The starting design is a nanobody, a single antibody domain, modelled against ribose 5-phosphate isomerase B from a Candidatus Woesearchaeota archaeon. All structures and binding effects described here come from computation, and none has been measured in a laboratory.

Starting design: QVQLVESGGGLVQAGGSLRLSCAASGSISSDNFMGWYRQAPGKQRELVAAIFSSGRTVYADSVKGRFTLSRDNAKNTVYLQMNSLKPEDTAVYYCNVLADARYWGQGTQVTVSS

Target: MKHIQGFIASDHRGFWLKDYLKHKYPLIDLGTFDDSKRVDYPDYAKKLCNLVKKENSKGILICGTGIGMSIAANRYKGIRAALCRDERDAEMARTHNDANVLVLAGDFIKGARADKIVEVFFKTRFSQETRHKNRIKKLG

This is the structural model for those sequences.
């Protein structure tokens, strides 16, 4: 799995999906590290997005529905976070939007589906089409 | 199963140096990382540094330029050279492979006095 390296973080509701994925892929876990305490998902989005930008890497953020992590991550300039429900979402997020952060809904995404989404997200290259590059520039 | 043995902690004055080591035994995938986390009293555990089997390294901002992480893949051992230590580096340091939350060892105490 040499093409799957990056960072992963979650709040307490995303903890077990994160735990599942980090046993399969070399993802540096940024927390939370305990499922028994409620934590604030924006803190983990901040930690992960900072490293994704600094290292020019990819990352995974997980909360219950994925909505909060998606909102929080997209507040950081240079982060393009995509909430993906299936592998088609992941492919489009990569080919069209050059997404660098995958967001997953820990309440809804099961292990095997998560595997497919993660693998497609990390292996799919950005298309490099001029129209997509121009739109990405407008995001800032 | 992977077993981790941490060593090298101790008491040191500010400005000093320590070298931590972590040896992993057991079956480890070829596409992995090993790294160090730390936890000070009353604070959450935080990433300090990680190194992939490829040699690629990642450092927390608070330690970049002062700490150097290296890896001996033949021995599955990582070394954390900690220079210019500060009192805020005082913590229990934990080694981990793939950052699995269920497989934290005892850690090694680093105490930096002013």
């Amino acid at each position: 799995m040499k093409h799957i390296q990056g960072f992963i973080a979650s709040d307490h509701r995303g903890f077990w999906l994160k735990d599942y994925l980090k046993h399969k892929y070399p993802l540096i876990d940024l927390g939370t590290f305990d499922d028994s305490k409620r934590v604030d998902y924006p803190d983990y989005a901040k930690k992960l997005c900072n490293l994704v930008k600094k290292e020019n890497s990819k990352g995974i953020l997980i909360c219950g529905t994925g909505i909060g992590m998606s909102i929080a991550a997209n507040r950081y300039k240079g982060i393009r976070a995509a909430l993906c429900r299936d592998e088609r979402d992941a492919e489009m997020a990569r080919t069209h939007n050059d997404a660098n952060v995958l967001v997953l809904a820990g309440d809804f995404i099961k292990g095997a589906r998560a595997d497919k989404i993660v693998e497609v997200f990390f292996k799919t290259r950005f298309s490099q089409e001029t129209r997509h590059k121009n739109r990405i520039k407008k995001l800032g | 199963q992977v077993q981790l043995v941490e060593s090298g902690g101790g008491l040191v004055q500010a400005g000093g140096s320590l070298r931590l080591s972590c040896a992993a035994s057991g079956s480890i995938s070829s596409d992995n990382f090993m790294g160090w986390y730390r936890q000070a009293p009353g604070k959450q555990r935080e990433l300090v540094a990680a190194i992939f089997s490829s040699g690629r390294t990642v450092y927390a901002d608070s330690v970049k330029g002062r700490f150097t992480l290296s890896r001996d893949n033949a021995k599955n051992t990582v070394y954390l050279q900690m220079n210019s230590l500060k009192p805020e580096d005082t913590a229990v340091y934990y080694c981990n492979v793939l950052a699995d939350a269920r497989y934290w060892g005892q850690g090694t105490q680093v105490t930096v006095s002013s």

Residues are numbered sequentially along each chain, not by an antibody scheme. The binder's Phe33 (CDR1), Leu47 (framework), and Ala50, Phe52 and Val58 (CDR2) gather around Ile28, on a strand of the target. Its framework Tyr37, Arg45 and Trp104 rest against the target's own Phe33, while Asp61 forms a salt bridge with target Lys54. In CDR3, Leu98 lies against target Pro26 and Arg102 hydrogen bonds to target His23.

Each step edits the binder and is compared with the incumbent, the best design so far.

## Step 1: Positions 52 and 101

Problem: What follows from editing Phe52 to Tyr and Ala101 to Ser?

Solution: The pair is predicted to stabilize the complex and becomes the incumbent. Each edit adds a hydroxyl. Tyr52 keeps the ring's contact with target Gln5 and Ile28 and now hydrogen bonds to the Pro26 backbone. Ser101 bonds to target Lys22, which alanine only grazed. Either bond may offset the lost packing on target Pro26.

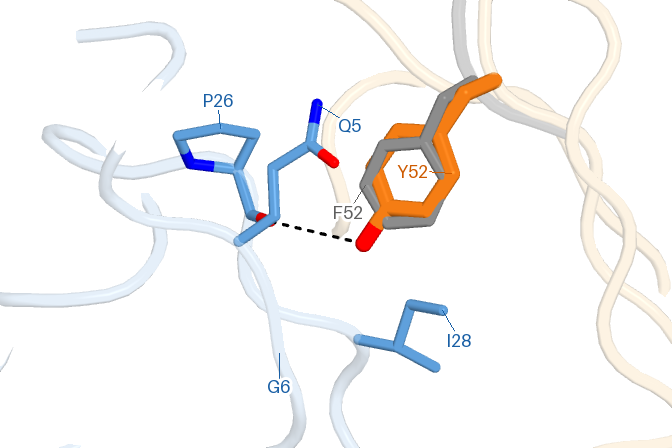
Phe52 to Tyr near target Gln5, Pro26 and Ile28, with the old side chain gray, the new one orange and target residues blue. Each close-up shows one of several predicted models, with close polar atoms joined by dashes; only those that persist from model to model count as bonds in the text.

## Step 2: Positions 101 and 102

Problem: How do Ser101 to Tyr and Arg102 to Gln fare?

Solution: They are expected to hurt, so the incumbent stays. Ser101 and Arg102 hydrogen bonded to target Lys22 and His23, respectively. Gln102 merely rests against those residues and Tyr101 hardly reaches His23, suggesting that packing is a poor substitute for the bonds.

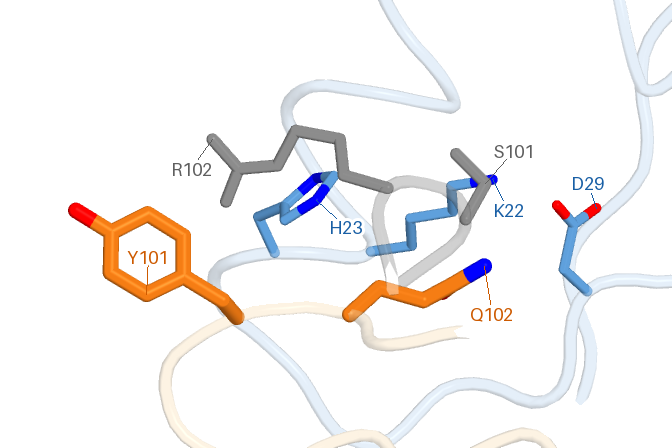
Ser101 to Tyr and Arg102 to Gln near target Lys22, His23 and Asp29.

## Step 3: Positions 52 and 56

Problem: What happens in CDR2 with Tyr52 to Asn and Arg56 to Lys?

Solution: This variant is expected to be a weaker binder and is dropped. Neither new residue holds a steady contact. Asparagine lacks the ring that covered target Gln5 and Ile28, and it misses the Pro26 backbone. Lysine keeps the positive charge but loses arginine's salt bridge to target Glu55.

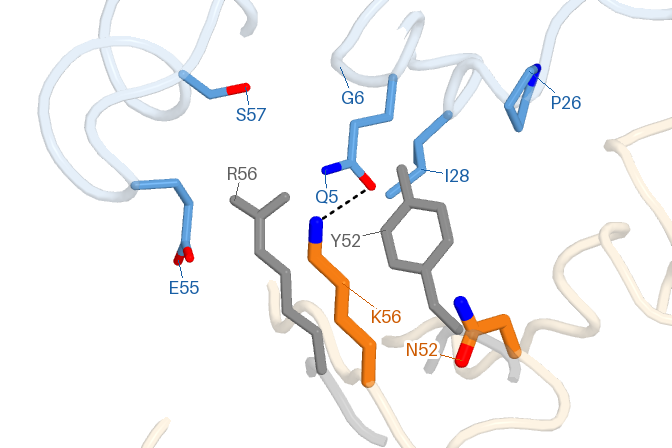
Tyr52 to Asn and Arg56 to Lys near target Gln5, Pro26, Ile28 and Glu55.

## Step 4: Positions 33 and 99

Problem: What do Phe33 to Ile and Ala99 to Leu do?

Solution: They are expected to enhance affinity greatly, and both carry forward. Ile33 still covers target Pro26 and Ile28, though no longer Leu27. Where Ala99 made only glancing contact, leucine lies along the target from His23 to Pro26. Binder Ser101 trades its bond to target Lys22 for a backbone bond to His23. The added packing may matter, but neither edit is tested alone.

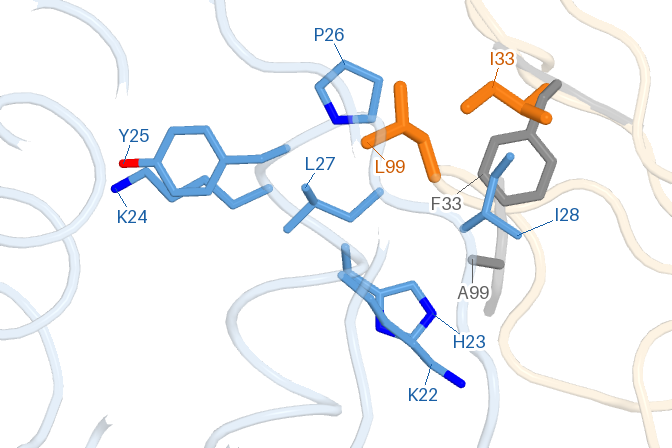
Phe33 to Ile and Ala99 to Leu beside the target stretch from Lys22 to Ile28.

## Step 5: Positions 33 and 99

Problem: Where do Ile33 to Pro and Leu99 to Ile lead?

Solution: The edits are predicted to destabilize the complex severely and are discarded. Pro33 keeps the contacts with target Pro26 and Ile28, although proline constrains the backbone. Ile99, branching nearer its backbone than leucine, gives up the target's His23 to Pro26 stretch and only brushes His23. Shape may count as much as hydrophobicity.

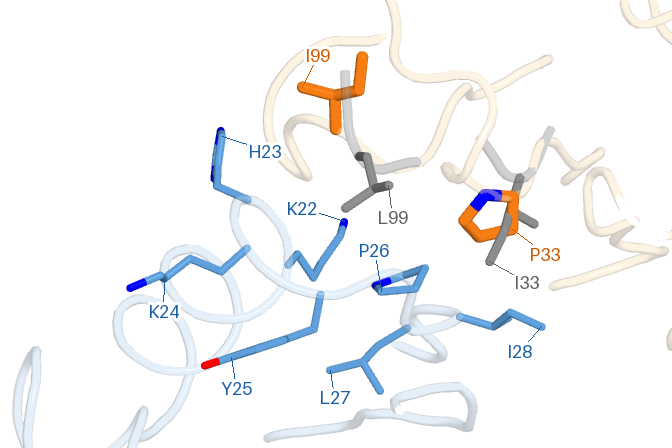
Ile33 to Pro and Leu99 to Ile near target His23, Pro26 and Ile28.

## Step 6: CDR1 and CDR3

Problem: What comes of Ile33 to Leu, Leu98 to Phe, Leu99 to Asn and Ser101 to Tyr?

Solution: The set is expected to reduce affinity, and the incumbent holds. Leu33 keeps isoleucine's contacts, but Phe98 leaves target Ile28. Asn99 replaces broad packing with a backbone bond to target His23, while Tyr101 loses its own such bond and leans on target Lys22 and Asp29. Lost hydrophobic cover is a plausible cost.

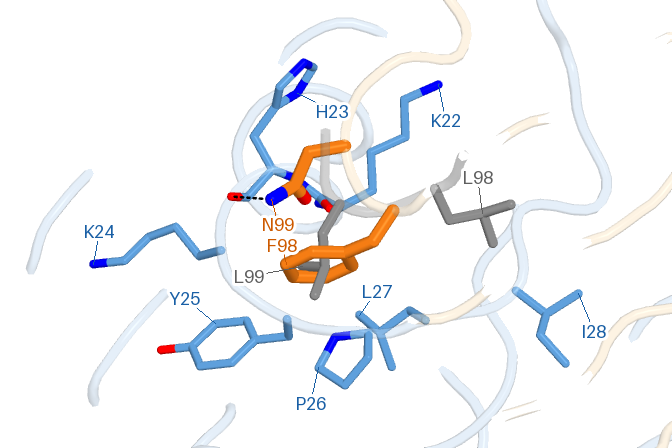
Leu98 to Phe and Leu99 to Asn beside target Lys22 through Ile28.

## Step 7: Positions 98 and 100

Problem: What is the effect of Leu98 to Gln and Asp100 to Ser?

Solution: A weaker binder is expected, so the incumbent remains. Gln98 exchanges packing on target Ile28 for a hydrogen bond to the Asp29 backbone, and binder Leu99 slips off target Lys24. Ser100, replacing a residue without steady contact, only skims target Asp19 and Lys22. Here the polar gains apparently do not repay the lost packing.

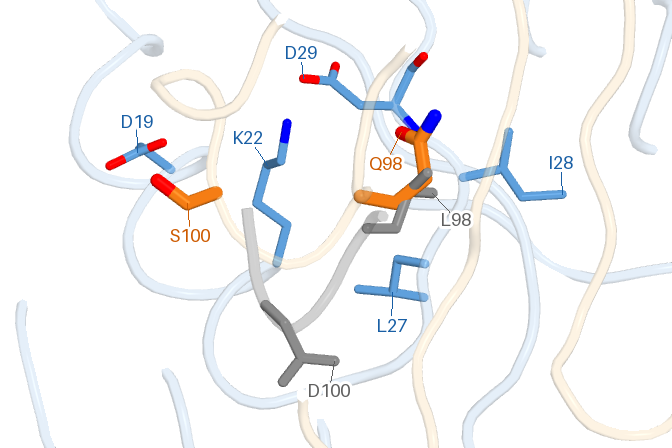
Leu98 to Gln and Asp100 to Ser near target Asp19, Lys22, Ile28 and Asp29.

## Step 8: Positions 101 and 102

Problem: How does the design respond to Ser101 to Arg and Arg102 to Ser?

Solution: The swap is expected to hurt badly and is not kept. Arg101 takes over packing on target His23 but loses the backbone bond to it, while Ser102 bonds to target Lys22. Binder Leu98 leaves target Ile28, and Leu99 leaves His23 and Lys24, so the disturbance seems to spread through CDR3.

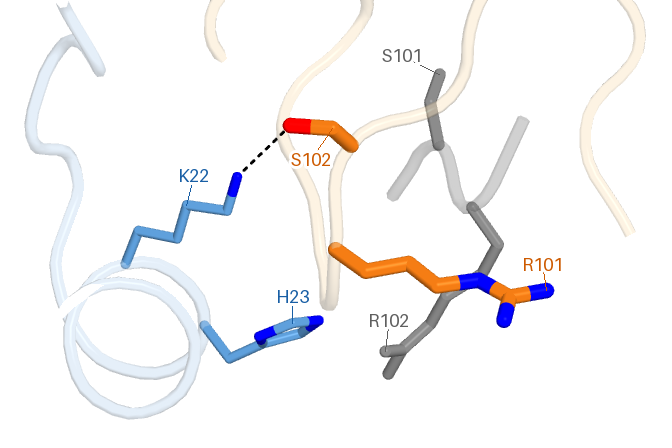
Ser101 to Arg and Arg102 to Ser beside target Lys22 and His23.

## Step 9: CDR2 and CDR3

Problem: What results from Ala50 to Phe, Tyr52 to Phe, Tyr59 to Asp and Arg102 to Ser?

Solution: Together they are predicted to destabilize the complex, leaving the incumbent in place. Phe50 adds contact with target Phe7, and Asp59 adds a salt bridge to target Lys54. But the binder shifts: its Ile33, Leu47 and Phe52 all lose target Ile28, and Ser102 scarcely meets target His23. A ring at position 50 may crowd out its neighbours.

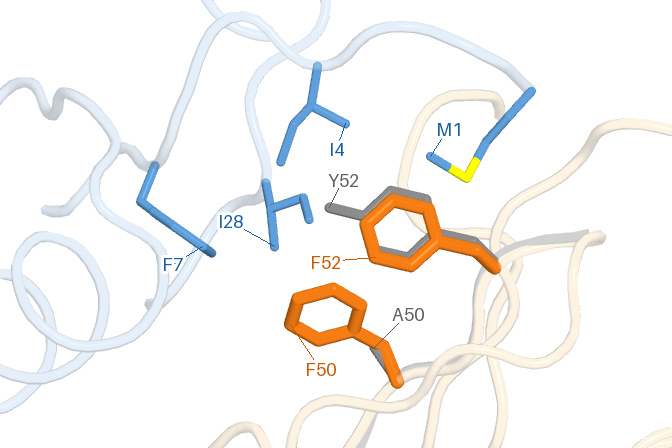
Ala50 to Phe and Tyr52 to Phe near target Ile4, Phe7 and Ile28.

## Step 10: Four CDR3 positions

Problem: What about Leu98 to Gln, Leu99 to Ala, Asp100 to Ser and Arg102 to Thr?

Solution: This design is expected to be a stronger binder and becomes the incumbent. Ala99 surrenders leucine's packing, Ser100 makes little contact and Ser101 loses its backbone bond. In return, Gln98 leaves target Ile28 to hydrogen bond to the backbones of Lys22 and Leu27. Thr102 bonds to target His23 through both backbone and side chain, where arginine only packed.

Gln98 and Ser100 also appeared in step 7, so their predicted value depends on their neighbours. Smaller residues at 99 and 102 may let the loop settle differently.

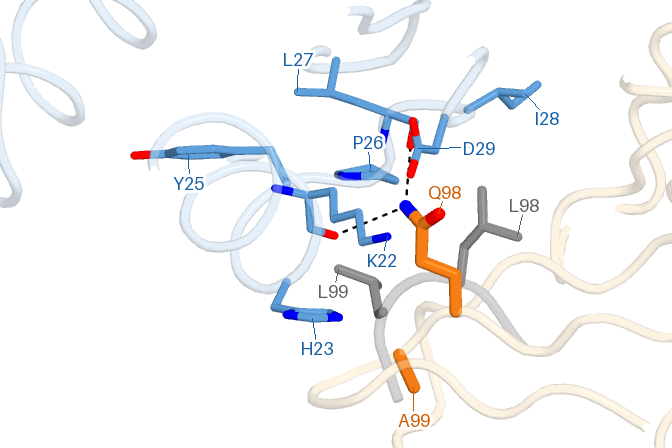
Leu98 to Gln and Leu99 to Ala near target Lys22, His23, Pro26 and Leu27.

## Step 11: Positions 33 and 52

Problem: What changes with Ile33 to Ala and Tyr52 to Arg?

Solution: The pair is expected to reduce affinity sharply and is set aside. Alanine is too short for the target patch from Pro26 to Ile28 that isoleucine covered. Flexible, charged Arg52 only grazes target Phe7 and Ile28, losing tyrosine's packing and its bond to the Pro26 backbone. Much of the hydrophobic centre appears uncovered.

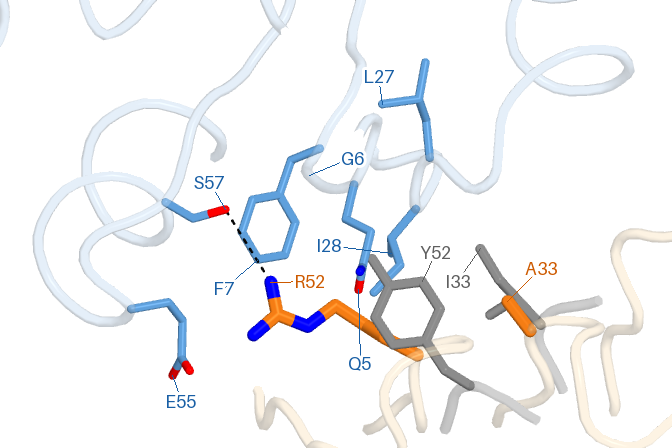
Ile33 to Ala and Tyr52 to Arg near target Gln5, Phe7, Leu27 and Ile28.

## Step 12: Positions 50 and 57

Problem: How do Ala50 to Leu and Thr57 to Lys compare with the incumbent?

Solution: They are expected to hurt and are not adopted. Leu50 touches target Ile28 as alanine did, but binder Leu47 loses that contact and Val58 leaves target Glu55. Lys57, like threonine, hardly reaches Glu55 and forms no salt bridge. As in step 9, bulk at position 50 may displace Leu47.

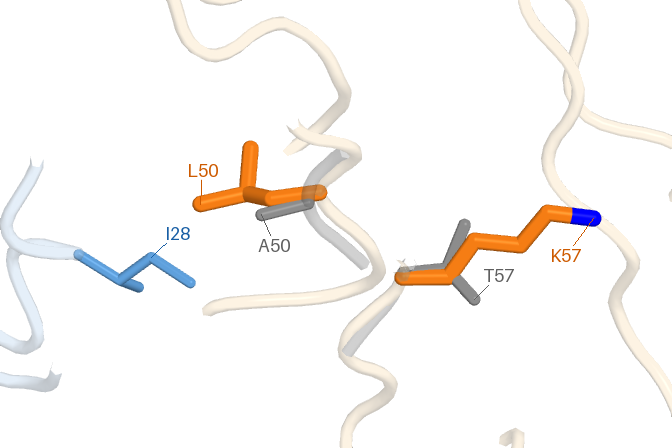
Ala50 to Leu and Thr57 to Lys, shown with target Ile28.

## Step 13: Positions 52 and 56

Problem: What do Tyr52 to Asn and Arg56 to Gln bring?

Solution: The variant is predicted to destabilize the complex, so the incumbent continues. Both amides find backbone partners, Asn52 at target Lys2 and Gln56 at target Ile4. These seem not to compensate for tyrosine's hold on target Pro26 and Ile28, or arginine's links to target Gln5 and Glu55.

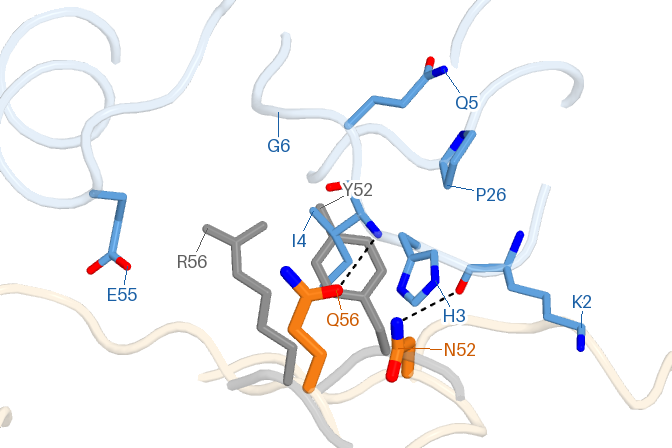
Tyr52 to Asn and Arg56 to Gln near target Lys2, Ile4, Gln5, Pro26 and Glu55.

## Step 14: Positions 31 and 100

Problem: What follows Asp31 to Tyr and Ser100 to Lys?

Solution: Predicted affinity is essentially unchanged, and the incumbent stays. Tyr31, in CDR1, rests on target Pro26, which aspartate only brushed. Lys100 stays as marginal to target His23 as serine. The extra ring contact brings no evident benefit.

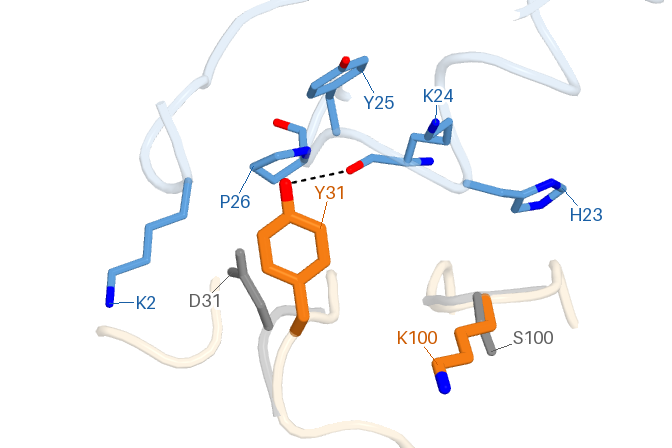
Asp31 to Tyr and Ser100 to Lys near target His23 and Pro26.

## Step 15: Positions 31 and 57

Problem: What is the result of Asp31 to Val and Thr57 to Ser?

Solution: The edits are expected neither to help nor to hurt appreciably, and are not carried forward. Val31 loses a faint contact with target Pro26, while Ser57 skims target Glu55 just as threonine did. Both positions appear peripheral.

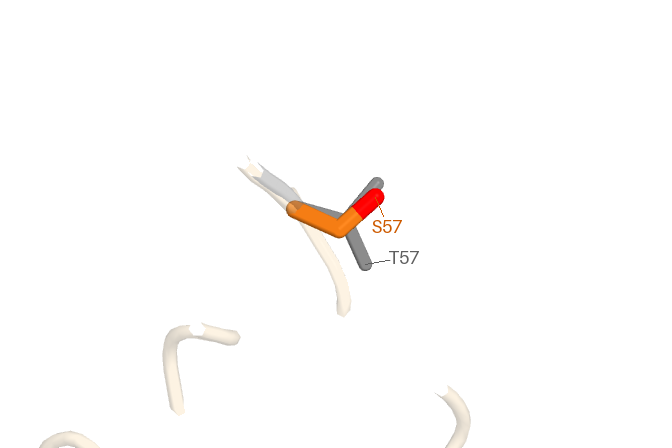
Thr57 to Ser, with no target residue close enough to be drawn.

## Step 16: Positions 58 and 102

Problem: How do Val58 to His and Thr102 to Tyr play out?

Solution: A much weaker binder is expected, and the incumbent stands. His58 keeps valine's contacts with target Phe7, Ile28 and Glu55, though it is more polar. Tyr102 rests on target Lys22 and His23 without threonine's hydrogen bonds, and binder Gln98 stops packing on Lys22. The lost bonds are a likely cost, but His58 may share the blame.

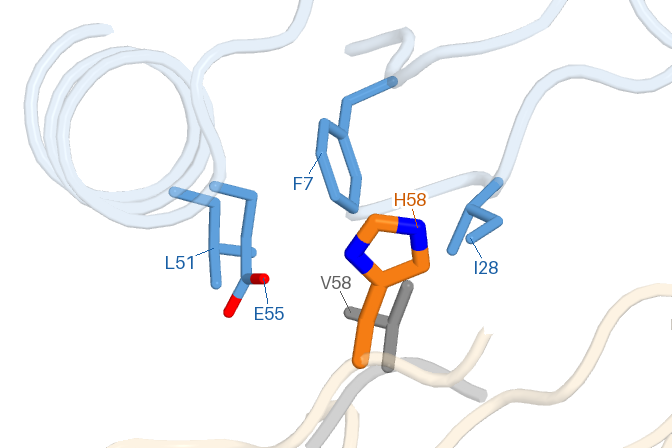
Val58 to His near target Phe7, Ile28, Leu51 and Glu55.

## Step 17: Positions 52 and 98

Problem: What happens with Tyr52 to Trp and Gln98 to Asn?

Solution: The complex is predicted to be about as stable as before, so the incumbent is retained. Trp52 preserves tyrosine's packing and its bond to the target Pro26 backbone, and also reaches Gly6. The shorter Asn98 still bonds to the target backbone, at Lys22 and now Tyr25 instead of Leu27. Each seems to fill its predecessor's role.

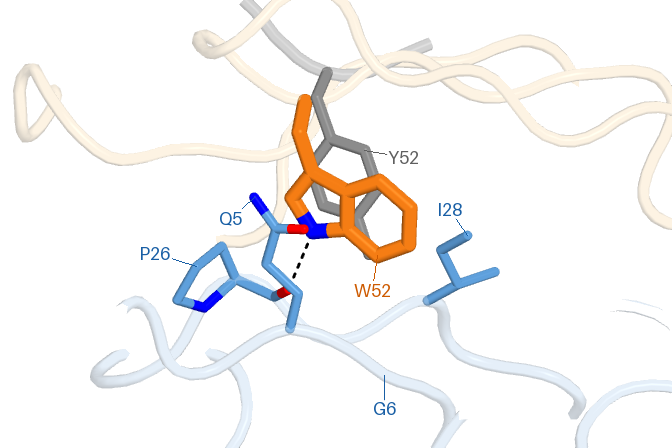
Tyr52 to Trp near target Gln5, Gly6, Pro26 and Ile28.

## Step 18: All three CDRs

Problem: What comes of Ile33 to Tyr, Ala50 to Arg, Arg56 to Ser and Thr102 to Trp?

Solution: The set is expected to hurt greatly and is dropped. No reliable pose emerges, so the new contacts are unknown. The replaced residues covered target Ile28 and bonded to Gln5, Glu55 and His23. Crowding or lost bonds could be responsible, but no single edit can be blamed.

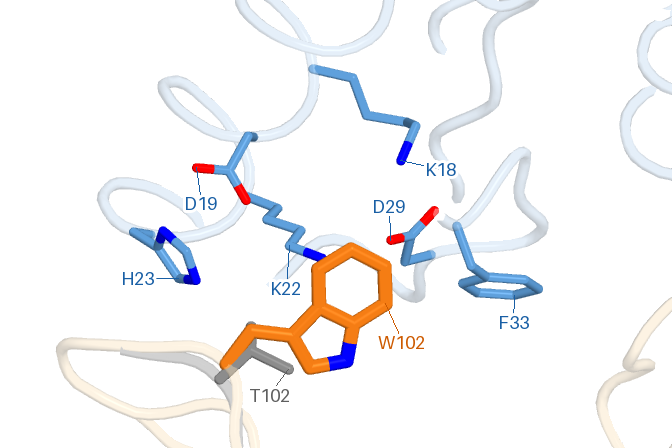
Thr102 to Trp, laid onto the incumbent's pose near target Lys22, His23 and Asp29.

## The resulting design

The best design overall comes from step 10. It has a confidently modelled interface and is expected to be a much stronger binder than the start. It carries Phe33 to Ile, Phe52 to Tyr, Leu98 to Gln, Asp100 to Ser, Ala101 to Ser and Arg102 to Thr, with position 99 back at alanine.

Final design: QVQLVESGGGLVQAGGSLRLSCAASGSISSDNIMGWYRQAPGKQRELVAAIYSSGRTVYADSVKGRFTLSRDNAKNTVYLQMNSLKPEDTAVYYCNVQASSTYWGQGTQVTVSS

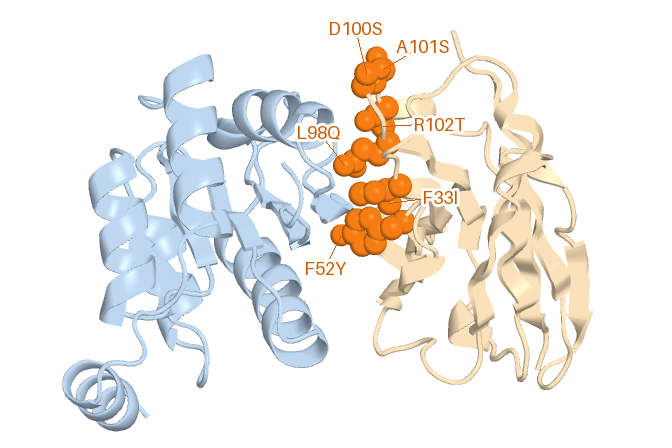
The final complex, with the target pale blue, the binder pale orange and side chains that differ from the start as orange spheres.

## What this target wants

The predictions favor close hydrophobic cover of the target's Pro26 to Ile28 stretch. The binder supplies it with isoleucine at 33, Leu47, a small alanine at 50, Val58, and a ring that can donate a hydrogen bond at 52, either tyrosine or tryptophan.

Around that centre, they favor an amide at binder position 98 to meet the target backbone, alongside alanine at 99 and threonine at 102, which bonds to target His23. Arg56 links to target Gln5 and Glu55. The unedited framework continues to hold target Phe33 through Tyr37, Arg45 and Trp104, and target Lys54 through Asp61. Binder positions 31, 57 and 100 appear more tolerant.

The predictions disfavor designs with bulk at 50, no ring at 52, alanine or proline at 33, or large residues at 101 and aromatic ones at 102. Every edit was made in company, so these preferences are inferences from combinations, and CDR3 in particular is best judged as a whole loop.